Mutations in a minibinder against the Streptococcus ribonuclease P protein

Target, the protein component of Streptococcus ribonuclease P: MKKTHRVKSDKDFKAIFDYGKSAANRHFVLYYLDKNYPHYRVGLSVSKKLGNAVVRNNIKRKIRHAFMELSQDIDHKDYVIIARKGVENLDYQAIKKNMIHVFSIAKCYSKKG

Starting binder, 63 residues: EEELIRKAVEEFEFEGFKDKEYFIRKLRKFFRKLRKEGKSLLETFGDDGYEFMIGLLLWRGQQ

Backbone model:
Amino acid sequence: MKKTHRVKSDKDFKAIFDYGKSAANRHFVLYYLDKNYPHYRVGLSVSKKLGNAVVRNNIKRKIRHAFMELSQDIDHKDYVIIARKGVENLDYQAIKKNMIHVFSIAKCYSKKG
Amino acid sequence: EEELIRKAVEEFEFEGFKDKEYFIRKLRKFFRKLRKEGKSLLETFGDDGYEFMIGLLLWRGQQ
Repeated sequence: MKKTHRVKSDKDFKAIFDYGKSAANRHFVLYYLDKNYPHYRVGLSVSKKLGNAVVRNNIKRKIRHAFMELSQDIDHKDYVIIARKGVENLDYQAIKKNMIHVFSIAKCYSKKG
Repeated sequence: EEELIRKAVEEFEFEGFKDKEYFIRKLRKFFRKLRKEGKSLLETFGDDGYEFMIGLLLWRGQQ
């Protein structure tokens, strides 16, 4: 994932949490905020309860890859996605499916094909 | 109470976000709201900082 697609500052995170909207399903909490950018940005959180550093980094990698594959189908907003307990047991396709679901709840998902 | 707030903040890491005091303030506000509703942290979350933080995140999304 390109560095330009990552939420990187305290200010930007606070704006998302303070002024954004949210959606949740069993595996994710998703915050989203309209921004005047030509592409999405994403901040990630994976709790220490989900595993050790290796496990958490693997989860983060899968989530980032799913964002890249869904990039044509999601709105160009700032997002924060929080993985809930249970995500550590999902393979990539299950993670992607649950992400599509939470984006659909947020009404940020429109499949282009 | 303060220990649970500290646990909740320490359980979660947001890549590139460094202002832990932000979440401490939000968790205290959330705790005060629960007390006004007659709820205790123990009855609602036990001693689980993860569940407390998730509770905050879900509650904030309704605001």

The target site centred on a hydrophobic patch of Phe13, Phe17, Tyr31, Val80 and Ile82. Its rim was mostly basic, including Lys14, Lys48, Lys49, Arg56, Lys60, Arg64, Arg84 and Lys85, with acidic spots at Asp10 and Asp18. The binder covered it mainly with the end of its first helix, the following loop, and its second and fourth helices. All structures and effects described here came from computational prediction, not measurement.

The first variant changed the binder's glutamate 11 to aspartate, isoleucine 54 to leucine and leucine 57 to phenylalanine. Predicted binding stayed level. Phe57 reached target Phe17 and Leu54 still lay against target Arg84, but the shorter Asp11 lost touch with target Lys49. Gains and losses may have cancelled, and the starting design was kept.

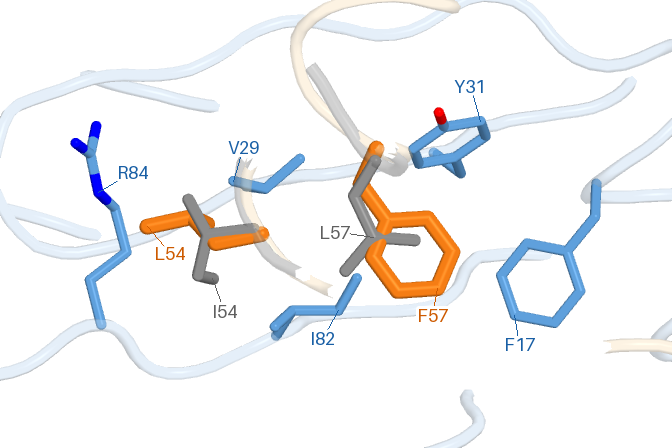
Leucine 57 to phenylalanine and isoleucine 54 to leucine near target Phe17, Tyr31, Ile82 and Arg84, with old side chains gray, new ones orange and target residues blue. Only one of the repeated predictions is pictured each time, with dashes for its possible hydrogen bonds; some don't hold up in repeat predictions, and the text doesn't count them.

Mutating aspartate 19 to tyrosine, aspartate 48 to asparagine and isoleucine 54 to methionine left expected binding on par with the start. Salt bridges to target Lys14 and Lys85 disappeared, perhaps offset by relief of the repulsion from target Asp10 and a new bridge from binder Glu13 to target Arg56. These mutations were not kept.

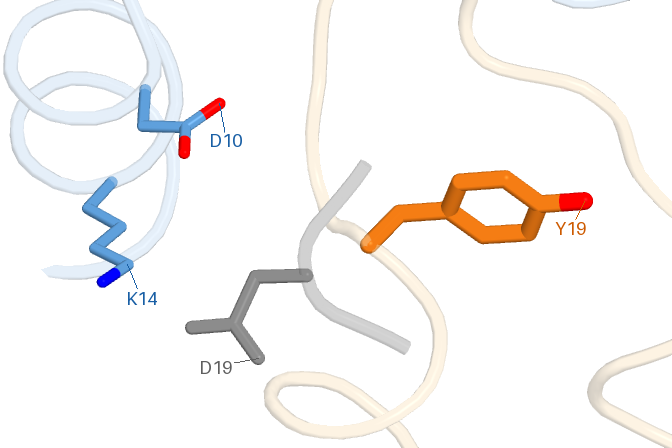
Aspartate 19 to tyrosine beside target Asp10 and Lys14.

For glutamate 11 to aspartate, glutamate 15 to isoleucine and lysine 18 to histidine, the binding prediction was flat, so the start again stood. Ile15 gave up salt bridges to target Lys60 and Arg64 but added packing against target Leu44. All three positions retained their backbone hydrogen bonds, which may explain the tolerance.

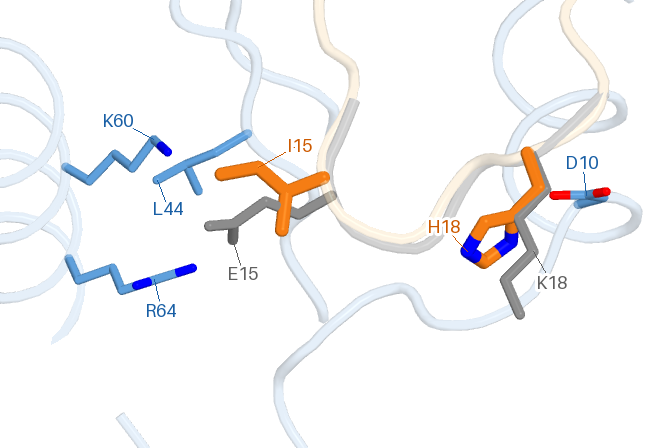
Glutamate 15 to isoleucine and lysine 18 to histidine, with target Asp10, Leu44, Lys60 and Arg64.

With tyrosine 22 to phenylalanine and arginine 60 to asparagine, computed affinity improved, and this became the best design so far. Phe22 lost the hydroxyl's hydrogen bond to target Asp18 but still rested on target Lys14, Phe17 and Asp18. Asn60 kept a hydrogen bond to the backbone of target Phe17 and traded a salt bridge with target Asp18 for a hydrogen bond to target Tyr31. A short amide may suit this aromatic edge, although neither mutation was tested alone.

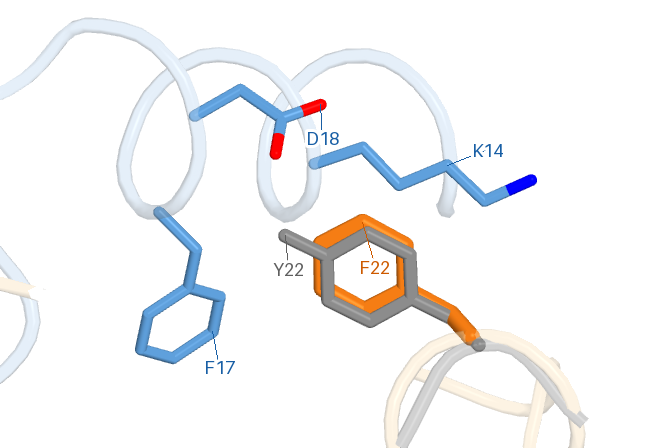
Tyrosine 22 to phenylalanine against target Lys14, Phe17 and Asp18.

Given phenylalanine 12 to asparagine, glycine 16 to serine and phenylalanine 22 to aspartate, that design was predicted to bind far worse. No reliable placement emerged. The lost rings had covered target Ile82 and Phe17, and Asp22 would put a negative charge beside target Asp18, so lost burial and repulsion were both plausible causes.

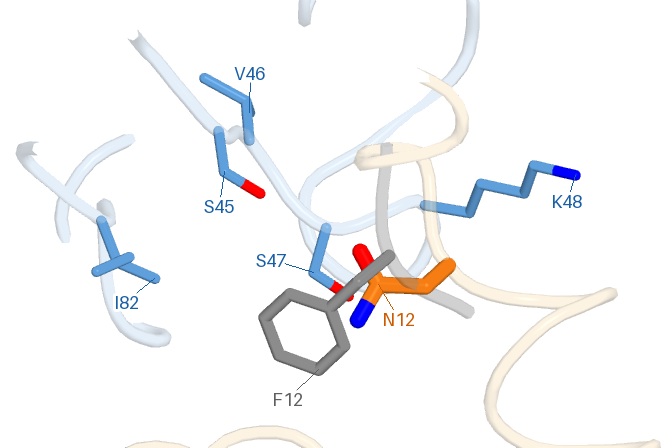
Phenylalanine 12 to asparagine, overlaid on the earlier pose near target Ser45, Ser47 and Ile82.

After phenylalanine 17 to tyrosine, lysine 18 to alanine and glutamine 62 to aspartate, modelled binding dropped sharply. Tyr17 still met target Asp10, Phe13 and Lys14, Ala18 kept its backbone hydrogen bond, and position 62 lost only a glancing contact with target Ser22. Binder Glu10 lost its bond to target Lys48, but the contacts did not explain so large a fall.

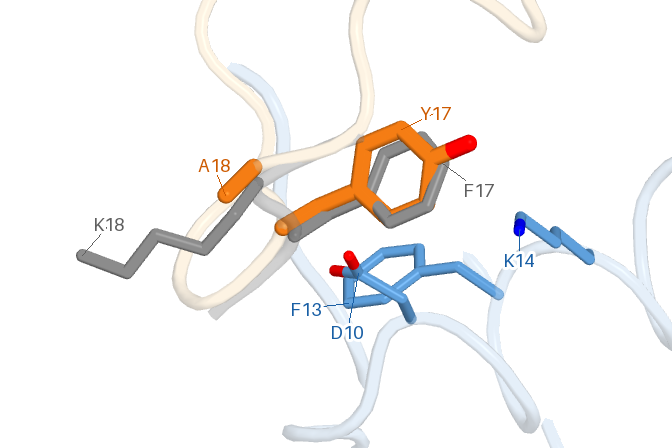
Phenylalanine 17 to tyrosine and lysine 18 to alanine beside target Asp10, Phe13 and Lys14.

Changing glutamate 11 to tyrosine, phenylalanine 14 to histidine and lysine 18 to tyrosine made predicted binding far inferior to that of the best design so far. The binder's position became uncertain. Its Phe14 had sat among target Phe13, Phe17, Val80 and Ile82, where a more polar histidine probably fitted poorly, though the tyrosines may have contributed.

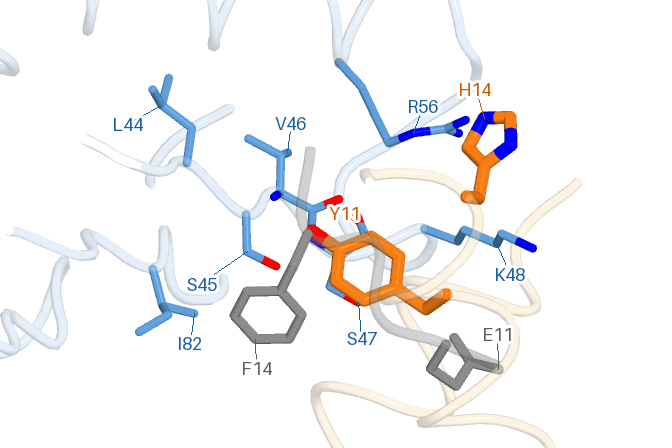
Phenylalanine 14 to histidine and glutamate 11 to tyrosine, overlaid on the earlier pose near target Ser45, Ser47, Lys48 and Ile82.

The prediction for phenylalanine 12 to asparagine, glutamate 15 to alanine and lysine 18 to histidine was that binding went steeply down. The complex could not be modelled with confidence. His18 and loss of the Glu15 charge had been tolerated earlier, so suspicion fell on removing the ring from target Ile82, without clearing the small alanine.

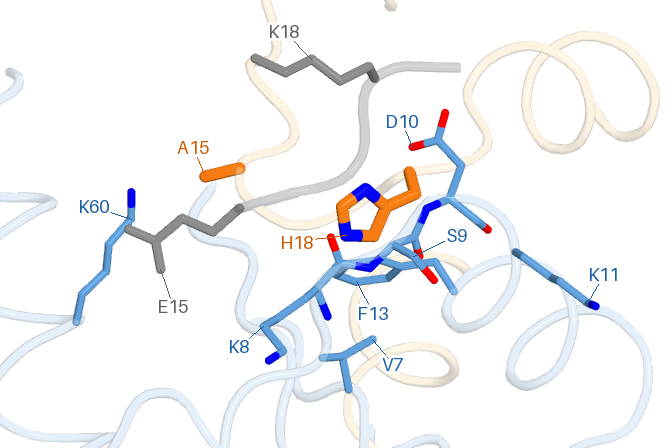
Glutamate 15 to alanine and lysine 18 to histidine, overlaid on the earlier pose near target Asp10, Phe13 and Lys60.

With glutamate 11 to arginine, glutamate 15 to leucine and leucine 57 to methionine, affinity in silico declined greatly, leaving no dependable pose. Binder Glu11 had lain by target Lys48 and Lys49, and binder Glu15 had paired with target Lys60 and Arg64. Removing both acids while adding a positive charge likely worked against this basic rim.

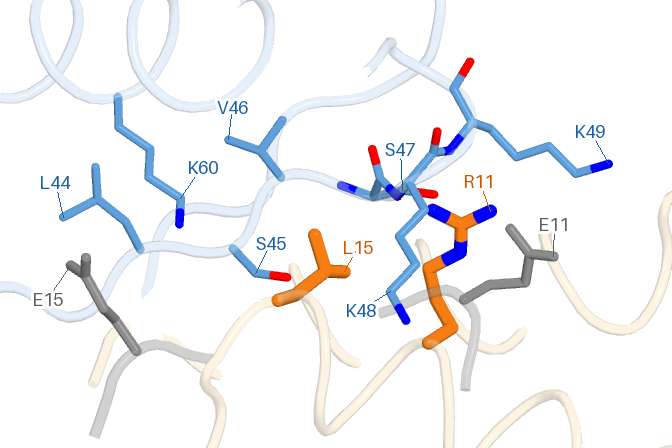
Glutamate 11 to arginine and glutamate 15 to leucine, overlaid on the earlier pose near target Leu44, Lys48, Lys49 and Lys60.

A variant carrying glutamate 13 to phenylalanine, tyrosine 50 to threonine and glycine 61 to leucine was expected to bind much worse. Its placement was unresolved. Threonine probably could not span target Ser47, Lys49 and Lys85 as Tyr50 had, and leucine may have crowded the spot where the Gly61 backbone bonded to target Ser22 and Tyr31.

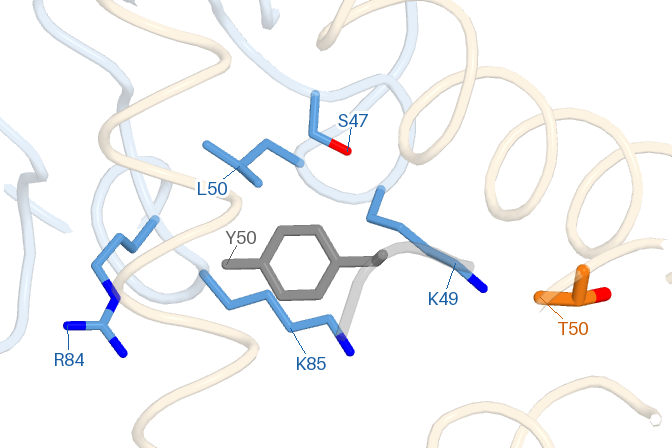
Tyrosine 50 to threonine, overlaid on the earlier pose near target Ser47, Lys49, Arg84 and Lys85.

Following glutamate 10 to aspartate and glycine 61 to proline, predicted binding dropped. Binder Asp10 preserved the backbone hydrogen bond to target Lys48, whereas Pro61 lost those to target Ser22 and Tyr31 and only grazed them. Proline, which also tends to distort helices, was the likelier cause.

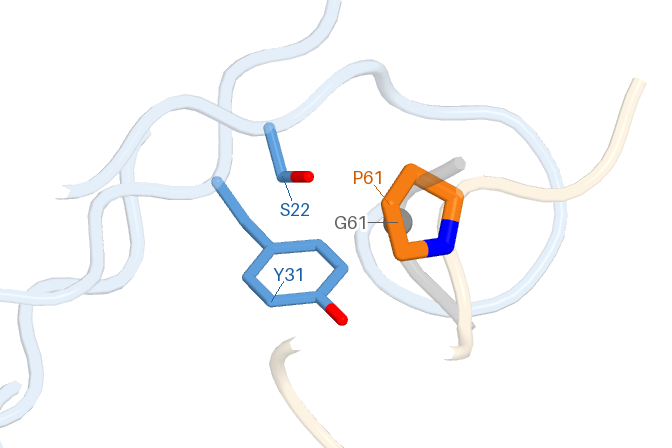
Glycine 61 to proline beside target Ser22 and Tyr31.

Mutating glutamate 10 to leucine, phenylalanine 17 to valine and leucine 57 to phenylalanine gave a binder computed to be much inferior, with no trustworthy pose. Phe57 had been tolerated before. That pointed toward the lost acid near target Lys48, or toward valine being too small to replace a ring lying against target Asp10, Phe13 and Lys14.

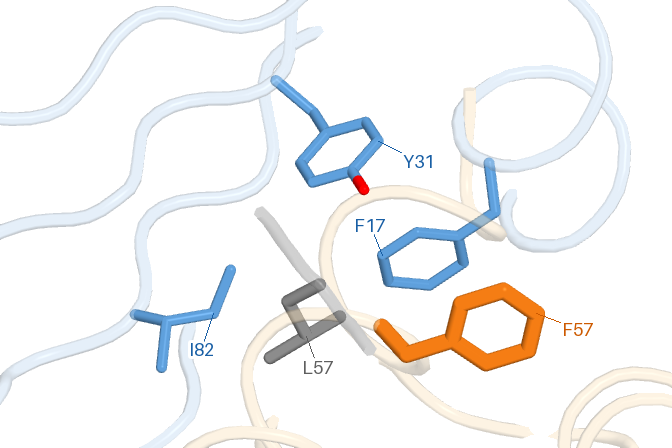
Leucine 57 to phenylalanine, overlaid on the earlier pose near target Phe17, Tyr31 and Ile82.

For phenylalanine 12 to methionine, phenylalanine 22 to tyrosine and glycine 61 to proline, modelled binding was down. Tyr22 recovered its hydrogen bond to target Asp18, but Met12 only brushed target Ile82, and Pro61 again lacked the glycine's hydrogen bonds. A new salt bridge from binder Glu13 to target Lys48 apparently did not compensate.

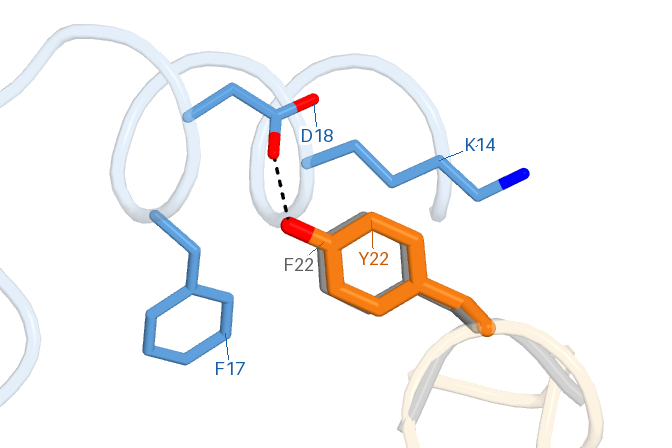
Phenylalanine 22 to tyrosine against target Lys14, Phe17 and Asp18.

With glutamate 11 to glycine, phenylalanine 22 to alanine and glycine 61 to serine, computed affinity fell far below that of the best design so far. No convincing complex resulted. Alanine would leave target Phe17 less covered, while a flexible Gly11 might loosen the helix end that bonded to target Ser47 and Lys48.

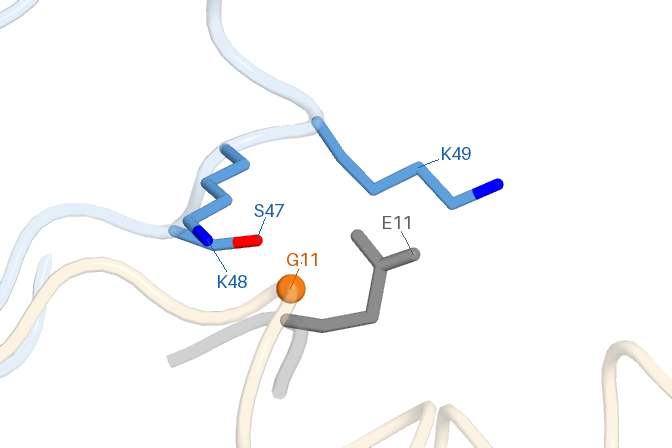
Glutamate 11 to glycine, overlaid on the earlier pose near target Ser47, Lys48 and Lys49.

Given glutamate 11 to arginine, glutamate 15 to serine and phenylalanine 23 to asparagine, the binder was predicted to bind far worse and could not be placed reliably. Arginine would again face target Lys48 and Lys49, serine could not replace the salt bridges to target Lys60 and Arg64, and asparagine removed a ring from target Phe17. Any of these could have mattered.

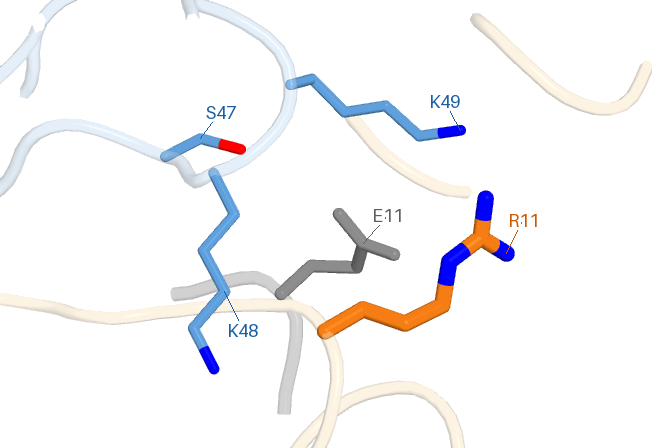
Glutamate 11 to arginine, overlaid on the earlier pose near target Ser47, Lys48 and Lys49.

After glutamate 10 to aspartate, aspartate 47 to glycine and phenylalanine 52 to leucine, expected binding rose, and all three were carried forward. Binder Asp10 kept its backbone bond to target Lys48, and positions 47 and 52 had no consistent target contact before or after. The contacts did not explain the gain; glycine in the loop or leucine in the fourth helix may have helped the binder's own fold.

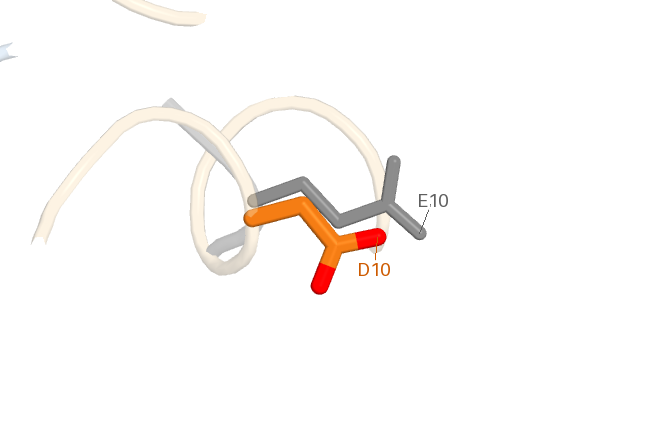
Glutamate 10 to aspartate, with no target residue near enough to draw.

Changing phenylalanine 14 to leucine, leucine 27 to isoleucine and phenylalanine 31 to arginine gave superior predicted binding and a new best design so far. Leu14 stayed against target Phe13 and Phe17 but no longer reached target Ser45, Val80 or Ile82. Binder Phe12 shifted from target Ser47 to Ser45, and binder Glu13 gained a salt bridge to target Lys48. A smaller hydrophobic residue may have let the loop settle, though Ile27 and Arg31, off the interface, could have acted indirectly.

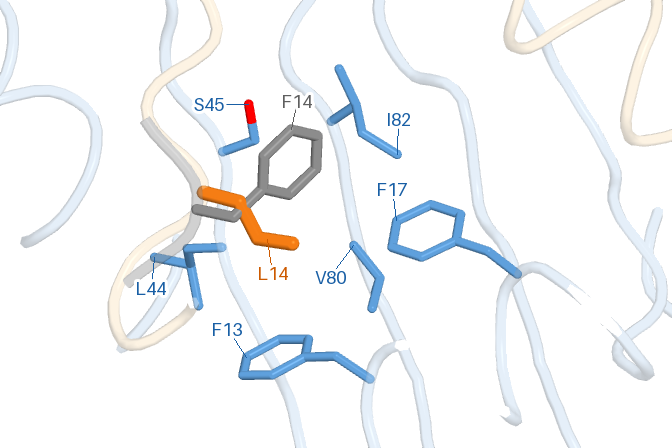
Phenylalanine 14 to leucine among target Phe13, Phe17, Ser45, Val80 and Ile82.

For glutamate 11 to glutamine, asparagine 60 to aspartate and glycine 61 to alanine, the prediction was weaker binding. Gln11 held its backbone bonds but left target Lys49. Asp60 and Ala61 both lost hydrogen bonds to target Tyr31, and Asp60 also lost the one to the backbone of target Phe17, suggesting a looser fit at the end of the fourth helix.

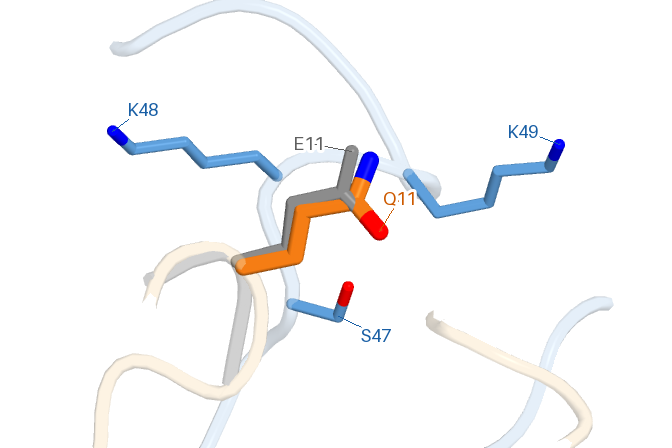
Glutamate 11 to glutamine beside target Ser47, Lys48 and Lys49.

The best design overall carried Asp10, Leu14, Phe22, Ile27, Arg31, Gly47, Leu52 and Asn60. It had a confidently modelled interface and was predicted to bind far better than the start.

Final binder: EEELIRKAVDEFELEGFKDKEFFIRKIRKFRRKLRKEGKSLLETFGGDGYELMIGLLLWNGQQ

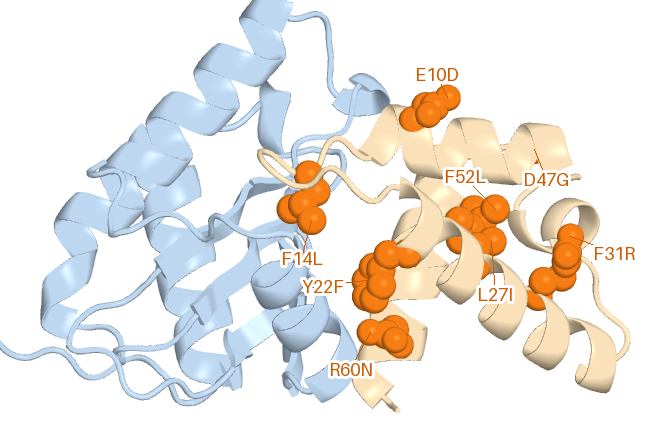
The final complex, with the target pale blue, the binder pale orange and side chains that differ from the start as orange spheres.

Because mutations always came in groups, preferences at single positions remained inferences. The predictions favored hydrophobic cover over target Phe13, Phe17, Tyr31 and Ile82, supplied by binder phenylalanines at 12, 17, 22 and 23 and leucine or phenylalanine at 14 and 57. They favored binder acids at 11, 13 and 15 facing the basic rim, with backbone hydrogen bonds to target Leu44, Ser45 and Lys48, although some salt bridges proved dispensable. In the binder's fourth helix they favored Tyr50 and an aliphatic residue at 54 along target Lys85 and Arg84, then Asn60 and Gly61 against target Tyr31. They argued against polar or small replacements in the hydrophobic cover, arginine at binder position 11, and anything larger than glycine at binder position 61.